Student: A phenylalanine on a target helix lies against the binder's first helix. The target is a DUF1993 domain-containing protein from Penicillium.

Target sequence: MASPFYSYTIDTFIRGLETLEYILRKGEQHAEEHNIPLSELLHARITEDMQPLSFQVVTATNNIGKALARLASVDIPPQYPPDETYEELYSRIEKYLVDLRAVDADMCARREGKTFDAPIGTQTYQYTLEEYSVRFSIPNFYFHLVTAYDILRAKGVNIGKLDYLAQFTA

Starting 80-residue minibinder: DDEDSDDDDELMLQIIYYIKSDPRLKEEFDRGMKEGKLELEDLKELAKKVRREHPNATIEEIMRYLKENPEIIEKVLRKQ

Predicted complex (target, then binder):
């Protein structure tokens, strides 16, 4: 039986990235149908002091990369290339899906109960991987995934709540 | 010597996106990166420094401060 951590964290990230890729493809289809340059979608944001669609994708995937590094007990520096193309966003998502799908449930079980230092904001917390996941990594991932959804929706992309939920319920 | 926090990485990324939103800063950034005179580490070190100097500020508050004090980013892009 798969560990609860694997079932709730790794599986959530996989389904979330599949959702992110799906809504990005709907955005691409919308742009093609309406003669909108993809750069317009990439730079779209909800409001001036919130970050654009491309940032939401990069940050959501970097968040997963940090979680994977902590699972493997290695330092994996996040890559912060300036992503200016839709193709680069798809490539980033697919690379993290490969990494996530390679996670063995036994790796998660071996981390159970072990703590690490998690510097977040002005505080450094001593978290187990499970605590880090439920208290920071998963909420942070959903924030950026939903923000990406909302940016696309606000730009008129034909997506609804069921399009968002489909990968999670399947 | 601190380990990179998620907030250090996020601030660095927000600084990069801000730079690319301003055509003049973007030109300097692109040129520095292309010529090898500017590295992403320079922006990461800026992010760490500014967070250290504003220990109770949110990332949003720090970005507002950087936008109100544009010489800070400009000096890093020019390696001054």
């Amino acid at each position: 039986m798969a560990s609860p951590f694997y079932s709730y964290t790794i599986d959530t990230f996989i389904r979330g990235l599949e959702t992110l890729e799906y809504i990005l493809r709907k955005g691409e289809q919308h742009a093609e149908e309406h003669n909108i340059p993809l750069s317009e979608l990439l730079h779209a944001r909800i409001t001036e002091d919130m970050q654009p669609l491309s940032f939401q994708v990069v940050t959501a995937t970097n968040n997963i990369g940090k979680a994977l590094a902590r699972l493997a007990s290695v330092d994996i520096p996040p890559q912060y290339p300036p992503d200016e193309t839709y193709e680069e966003l798809y490539s980033r998502i697919e690379k993290y899906l490969v990494d996530l799908r390679a996670v063995d449930a036994d790796m998660c079980a071996r981390r159970e109960g072990k703590t690490f230092d998690a510097p977040i904001g002005t505080q450094t917390y001593q978290y187990t991987l499970e605590e880090y996941s439920v208290r920071f990594s998963i909420p942070n991932f959903y924030f950026h995934l939903v923000t990406a959804y909302d940016i696309l929706r606000a730009k008129g992309v034909n997506i609804g709540k069921l399009d968002y939920l489909a990968q999670f319920t399947a | 010597d601190d380990e990179d926090s998620d907030d250090d990485d996020e601030l660095m990324l927000q600084i990069i996106y801000y730079i690319k939103s301003d055509p003049r800063l973007k030109e300097e950034f692109d040129r520095g990166m292309k010529e090898g005179k500017l590295e992403l580490e320079d922006l990461k070190e800026l992010a760490k420094k500014v967070r250290r100097e504003h220990p109770n500020a949110t990332i949003e508050e720090i970005m507002r401060y950087l936008k109100e004090n544009p010489e800070i980013i400009e000096k890093v892009l020019r390696k001054q």

How should I read the results?

Tutor: All structures and outcomes here are computed predictions, plausible but unconfirmed by measurement. That phenylalanine is target Phe55; residues not marked as the target's are the binder's. Each candidate is compared with the parent sequence, the best design so far.

Student: What does Asp7Phe + Leu13Gln + Ser21Glu do?

Tutor: In the first helix, Asp7 hydrogen-bonds to target Gly121's backbone, Leu13 touches target Phe55, Val58 and Tyr80, and Ser21 has no steady partner. Predicted binding is stronger, and all three edits stay. Phe7 rests on target Gly121, Gln13 keeps target Phe55, and Glu21 forms a salt bridge with target Arg45. Asp6 gains a backbone bond to target Pro119. Together these may outweigh several lost contacts.

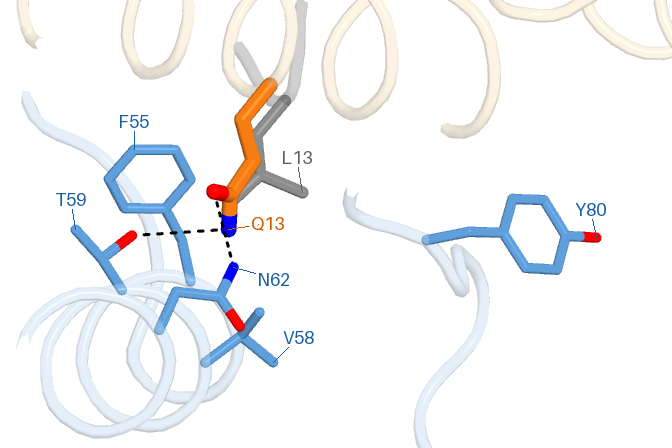
Leu13Gln, old side chain gray and new orange, with target Phe55, Val58 and Tyr80 in blue. These views use one predicted model apiece and draw its polar contacts as dashes; the description keeps to bonds found in a majority of the models.

Student: And Glu10Arg + Gln13Asn + Leu40Phe?

Tutor: Glu10 and Gln13 touch target Phe55, and Leu40 touches target Tyr80. The calculation strongly disfavors this candidate. No reliable binding arrangement emerges, so contacts cannot explain why.

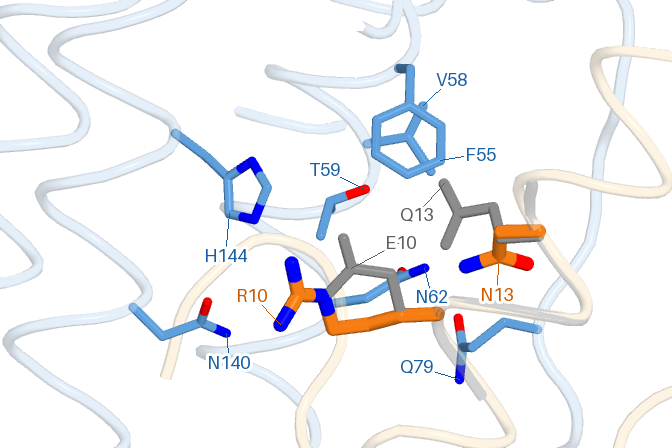
Gln13Asn + Glu10Arg overlaid on the earlier pose, near target Phe55, Asn62 and His144.

Student: What about Lys20Tyr?

Tutor: Lys20 only grazes target Pro82. The edit is expected to enhance affinity and is kept. Tyr20 lies against target Pro82 and Glu84, while Met12 and Ile16 gain contact with target Tyr80. A broad ring probably covers this loop better than a flexible lysine.

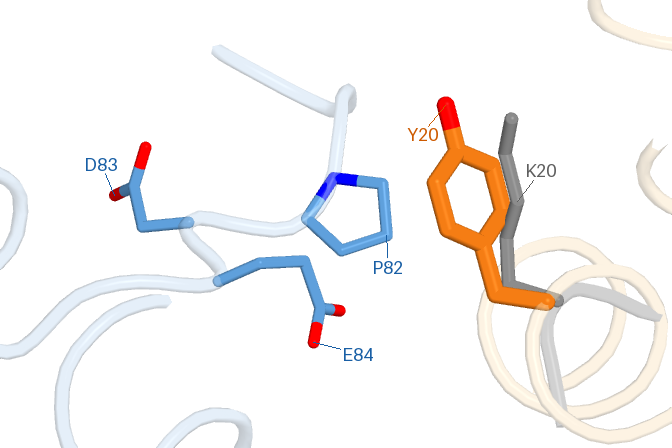
Lys20Tyr beside target Pro82, Asp83 and Glu84.

Student: How does Gln13Leu + Gln14Phe + Tyr17Arg fare?

Tutor: Both glutamines touch target Phe55, and they hydrogen-bond to target Thr59 and Gln51, respectively. Tyr17 nestles among target Pro52, Ser54, Phe55 and Pro82, hydrogen-bonding to backbone there. Predicted binding is much weaker, with no dependable pose. Losing the tyrosine's fit is one plausible cause.

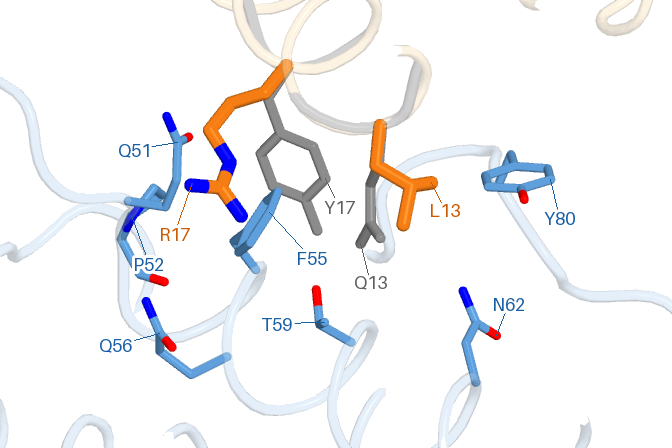
Tyr17Arg + Gln13Leu overlaid on the earlier pose, near target Pro52, Phe55 and Thr59.

Student: And Glu3Arg + Tyr17Ser + Glu21Gln?

Tutor: Glu3 skims target Asp117 and Pro119, Tyr17 fills its niche, and Glu21 pairs with target Arg45. This is computed to be highly unfavorable. The binder's placement becomes uncertain, perhaps because ring and salt bridge disappear together.

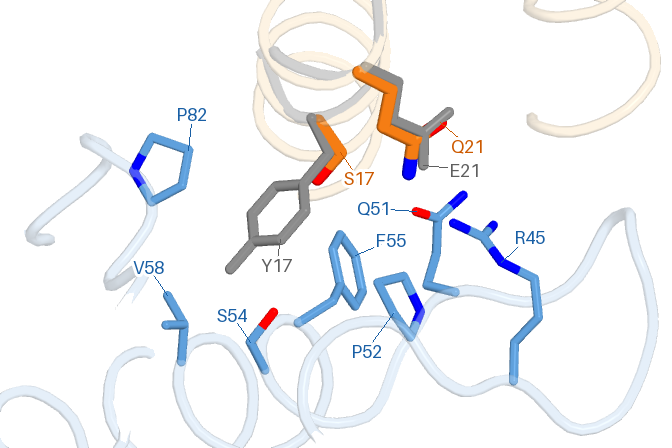
Tyr17Ser + Glu21Gln overlaid on the earlier pose, near target Arg45, Pro52 and Phe55.

Student: What happens with Tyr17Leu + Glu60Gln?

Tutor: Tyr17 has those same contacts, and Glu60, in the fourth helix, brushes target Asp49. The candidate is expected to be a far weaker binder. Gln60 gains a hydrogen bond to target Asp49, but Leu17 retains only target Pro52. This suggests that hydrophobicity alone cannot replace tyrosine's reach and hydroxyl.

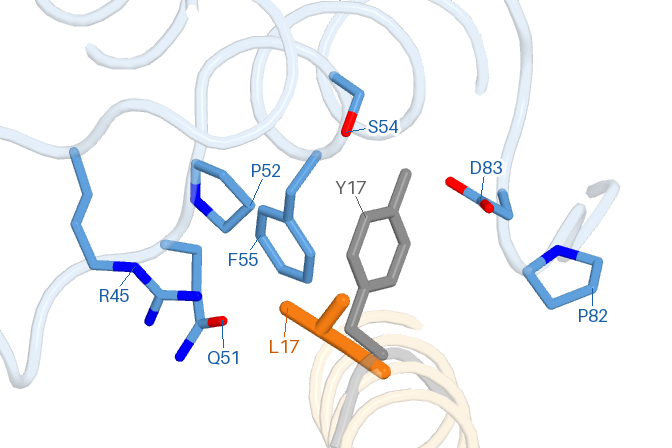
Tyr17Leu among target Pro52, Ser54, Phe55 and Pro82.

Student: And Asp4Arg + Gln13Leu + Glu60Asn?

Tutor: Asp4 and Glu60 graze target Pro119 and Asp49, respectively; Gln13 contacts target Phe55 and Thr59. Predicted binding is essentially unchanged, so the parent sequence stays. Arg4 has no steady partner, Asn60 remains marginal, and Leu13 meets target Phe55, Val58 and Tyr80. That packing may offset the hydrogen bonds lost at position 13 and Asp6's backbone.

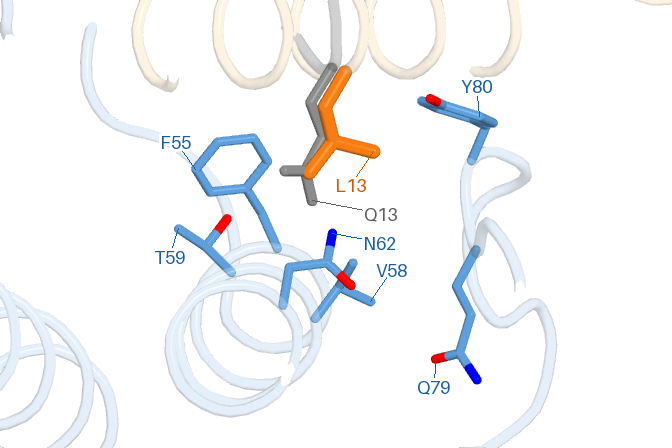
Gln13Leu beside target Phe55, Val58, Thr59 and Tyr80.

Student: What comes of Asp2Glu + Gln14Met?

Tutor: Asp2 makes no lasting contact; Gln14 touches target Gln51 and Phe55, hydrogen-bonding to the former. The pair is favored by the calculation and carried forward. Glu2 stays free, while Met14 keeps both neighbors without that bond, suggesting nonpolar packing suffices. Gln13 gains hydrogen bonds to target Asn62 and the backbone of target Tyr80, which Leu40 no longer touches.

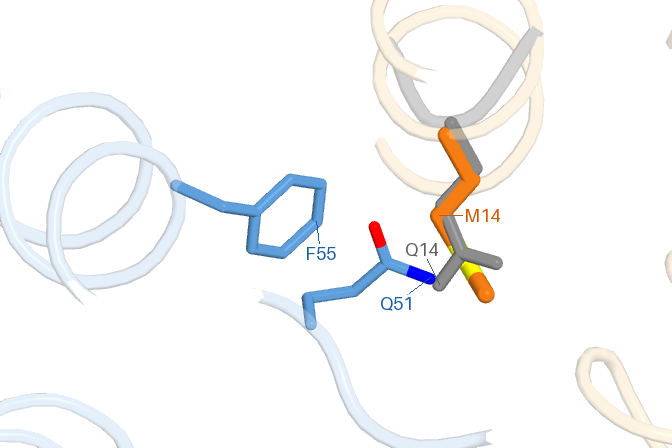
Gln14Met beside target Gln51 and Phe55.

Student: And Asp4Gly + Glu10Ser + Glu21Leu?

Tutor: Asp4 lightly touches target Pro119, Glu10 skims target Phe55 and His144, and Glu21 pairs with target Arg45. These edits are expected to reduce affinity sharply. No trustworthy pose results; leucine's inability to form the salt bridge may contribute.

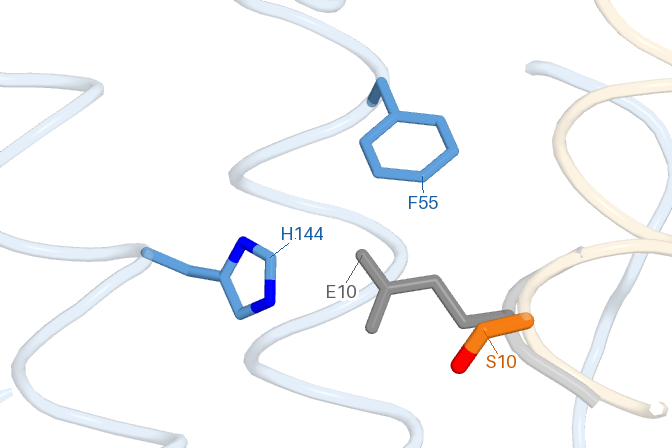
Glu10Ser overlaid on the earlier pose, near target Phe55 and His144.

Student: How about Glu10Leu + Tyr20Arg?

Tutor: Glu10 has those light contacts, and Tyr20 covers target Pro82. Predicted binding is far weaker, and the arrangement is unresolved. Removing the ring that helped earlier is a reasonable suspect, though neither edit is isolated.

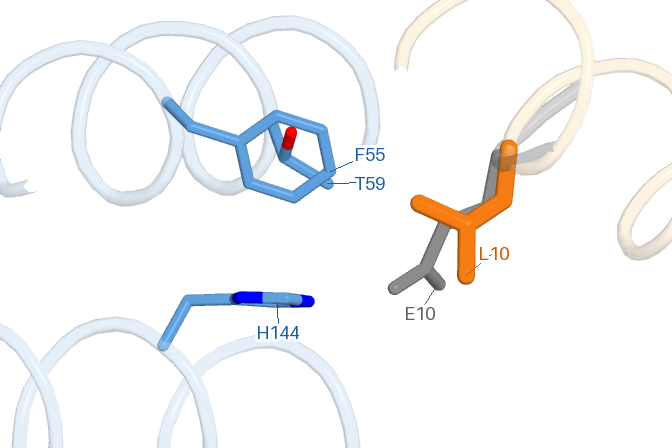
Glu10Leu overlaid on the earlier pose, near target Phe55, Thr59 and His144.

Student: And Glu10Val + Gln13Ser + Lys44Ile?

Tutor: Glu10 skims target Phe55 and His144, Gln13 bonds to target Asn62 and Tyr80, and Lys44 brushes that tyrosine. The candidate is heavily disfavored by the calculation. The binder sits differently: Val10 meets target Val58, Thr59 and Asn62, Ser13 keeps only target Asn62, and Ile44 has no steady partner. Serine may be too short to span glutamine's contacts.

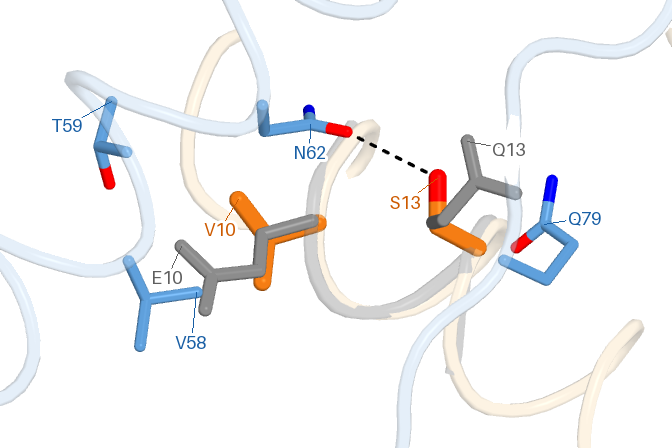
Gln13Ser + Glu10Val near target Val58, Thr59 and Asn62, with the old binder overlaid on the new pose.

Student: What about Asp4Ser + Ser5Val + Lys26Asn?

Tutor: Ser5 hydrogen-bonds to target Gly121's backbone, while Asp4 and Lys26 graze target Pro119 and Glu84, respectively. This is computed to be very unfavorable. Placement is uncertain, so blaming the lost Ser5 hydroxyl is only a guess.

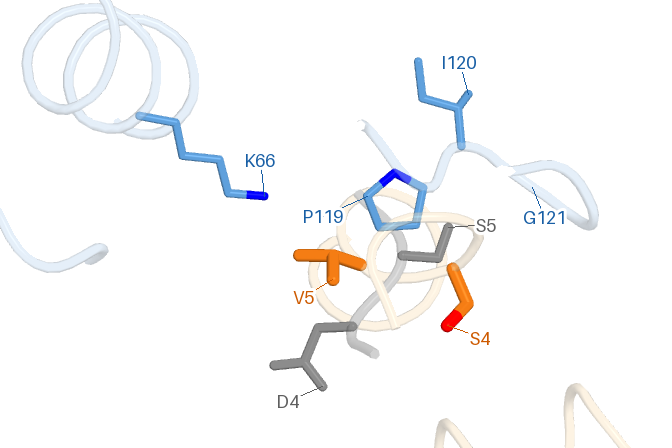
Ser5Val + Asp4Ser overlaid on the earlier pose, near target Pro119, Ile120 and Gly121.

Student: And Asp4Val + Asp6Glu + Asp9Asn?

Tutor: Asp4 brushes target Pro119. Asp6 and Asp9 both pair with target Lys66; Asp6 also contacts target Pro119 and Phe136, and Asp9 bonds to target Tyr80. A much weaker binder is expected, with no reliable pose. Lengthening one acid and neutralizing the other could disrupt the pairing around that lysine.

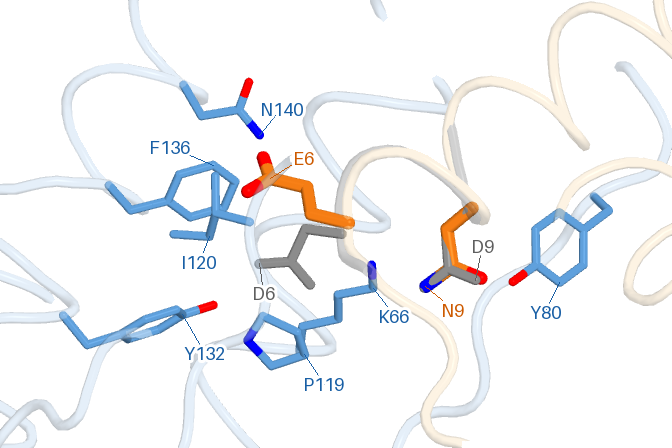
Asp6Glu + Asp9Asn overlaid on the earlier pose, near target Lys66, Tyr80 and Phe136.

Student: What does Asp4Phe + Asp30Leu do?

Tutor: Asp4 still brushes target Pro119, and Asp30, in the second helix, has no steady partner. The pair is computed to be favorable and is retained. Phe4 only grazes target Tyr80 and Pro119, and Leu30 stays off the interface. Lys26 gains a salt bridge to target Glu84, while Ser5 loses its bond to target Gly121. These contacts offer no clear explanation.

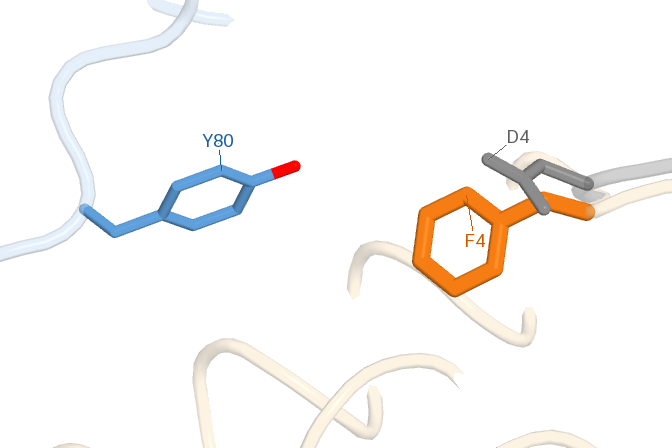
Asp4Phe beside target Tyr80.

Student: And Asp6Asn + Tyr17Arg + Lys26Met?

Tutor: Asp6 and Lys26 pair with target Lys66 and Glu84, respectively, and Tyr17 bonds to target Ser54 and Phe55. Predicted binding is far weaker. The binder cannot be placed reliably, plausibly because the charge pairs vanish along with the ring.

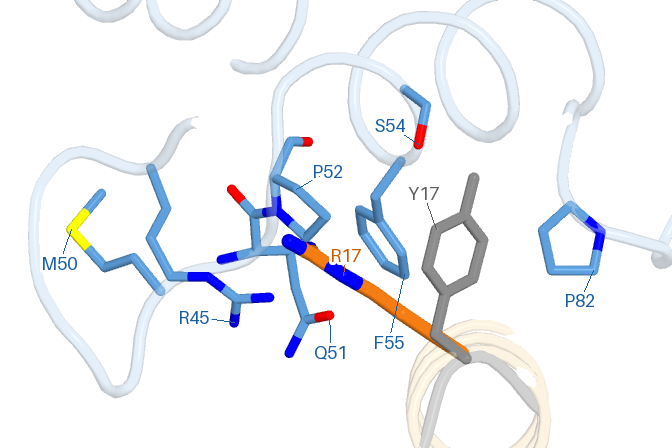
Tyr17Arg overlaid on the earlier pose, near target Pro52, Ser54 and Phe55.

Student: How about Asp9Glu + Asp22Asn + Ile59Leu?

Tutor: Asp9 engages target Lys66 and Tyr80; the other two lack steady contacts. The edits are expected to enhance affinity and join the parent sequence. Glu9 keeps the same partners, while Asn22 and Leu59 gain none. Ser5 and Phe7 now hydrogen-bond to target Ile120's backbone. Perhaps the longer acid lets this end settle, but no edit is isolated.

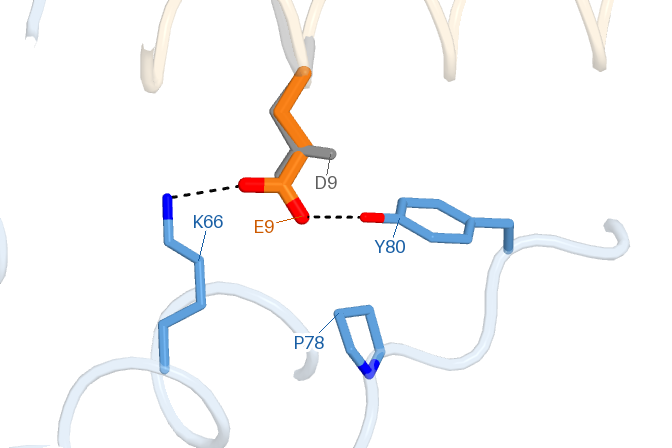
Asp9Glu beside target Lys66, Pro78 and Tyr80.

Student: And Ser5Gly + Tyr17Ala + Glu21Tyr?

Tutor: Ser5 lies against target Pro119 and Ile120, Tyr17 occupies its niche, and Glu21 pairs with target Arg45. The calculation strongly disfavors this candidate. No convincing pose remains, possibly because contacts are stripped from both ends of the helix.

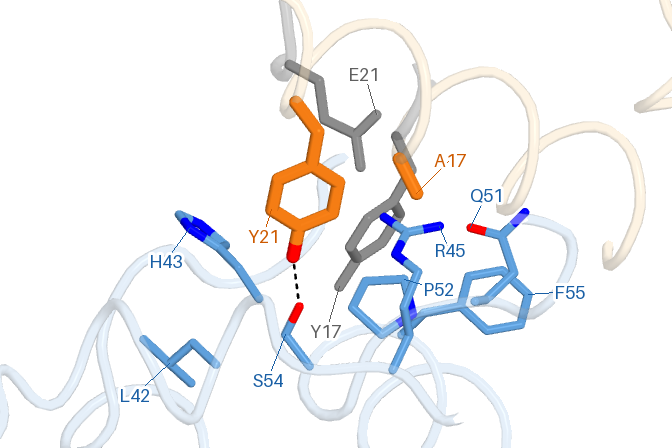
Tyr17Ala + Glu21Tyr near target Arg45, Pro52 and Phe55.

Student: Which design is best overall?

Tutor: The one carrying Asp4Phe + Asp7Phe + Asp9Glu + Leu13Gln + Gln14Met + Lys20Tyr + Ser21Glu and, away from the interface, Asp2Glu + Asp22Asn + Asp30Leu + Ile59Leu. Its modelled interface is confident, and predicted binding is far stronger than at the start.

Its sequence: DEEFSDFDEELMQMIIYYIYENPRLKEEFLRGMKEGKLELEDLKELAKKVRREHPNATLEEIMRYLKENPEIIEKVLRKQ

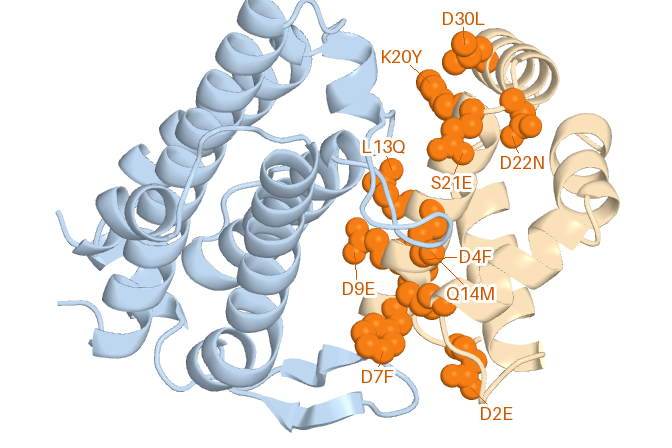
The final complex, target pale blue and binder pale orange, with changed side chains as orange spheres.

Student: So what does this target want?

Tutor: The predictions favor a helix across target Phe55 and Tyr80, with Tyr17 packing and hydrogen-bonding near target Ser54, and Tyr20 covering target Pro82. Nonpolar side chains suit positions 12, 14 and 16, while 13 accommodates glutamine or leucine. Acids at 6 and 9 face target Lys66, another at 21 faces target Arg45, and positions 5 to 7 bond to the backbone of target Pro119 and Ile120.

They disfavor replacing Tyr17, removing those acids, shortening Gln13 or changing Glu10 despite its sparse contacts. Each warning comes from combined edits, so individual blame remains an inference.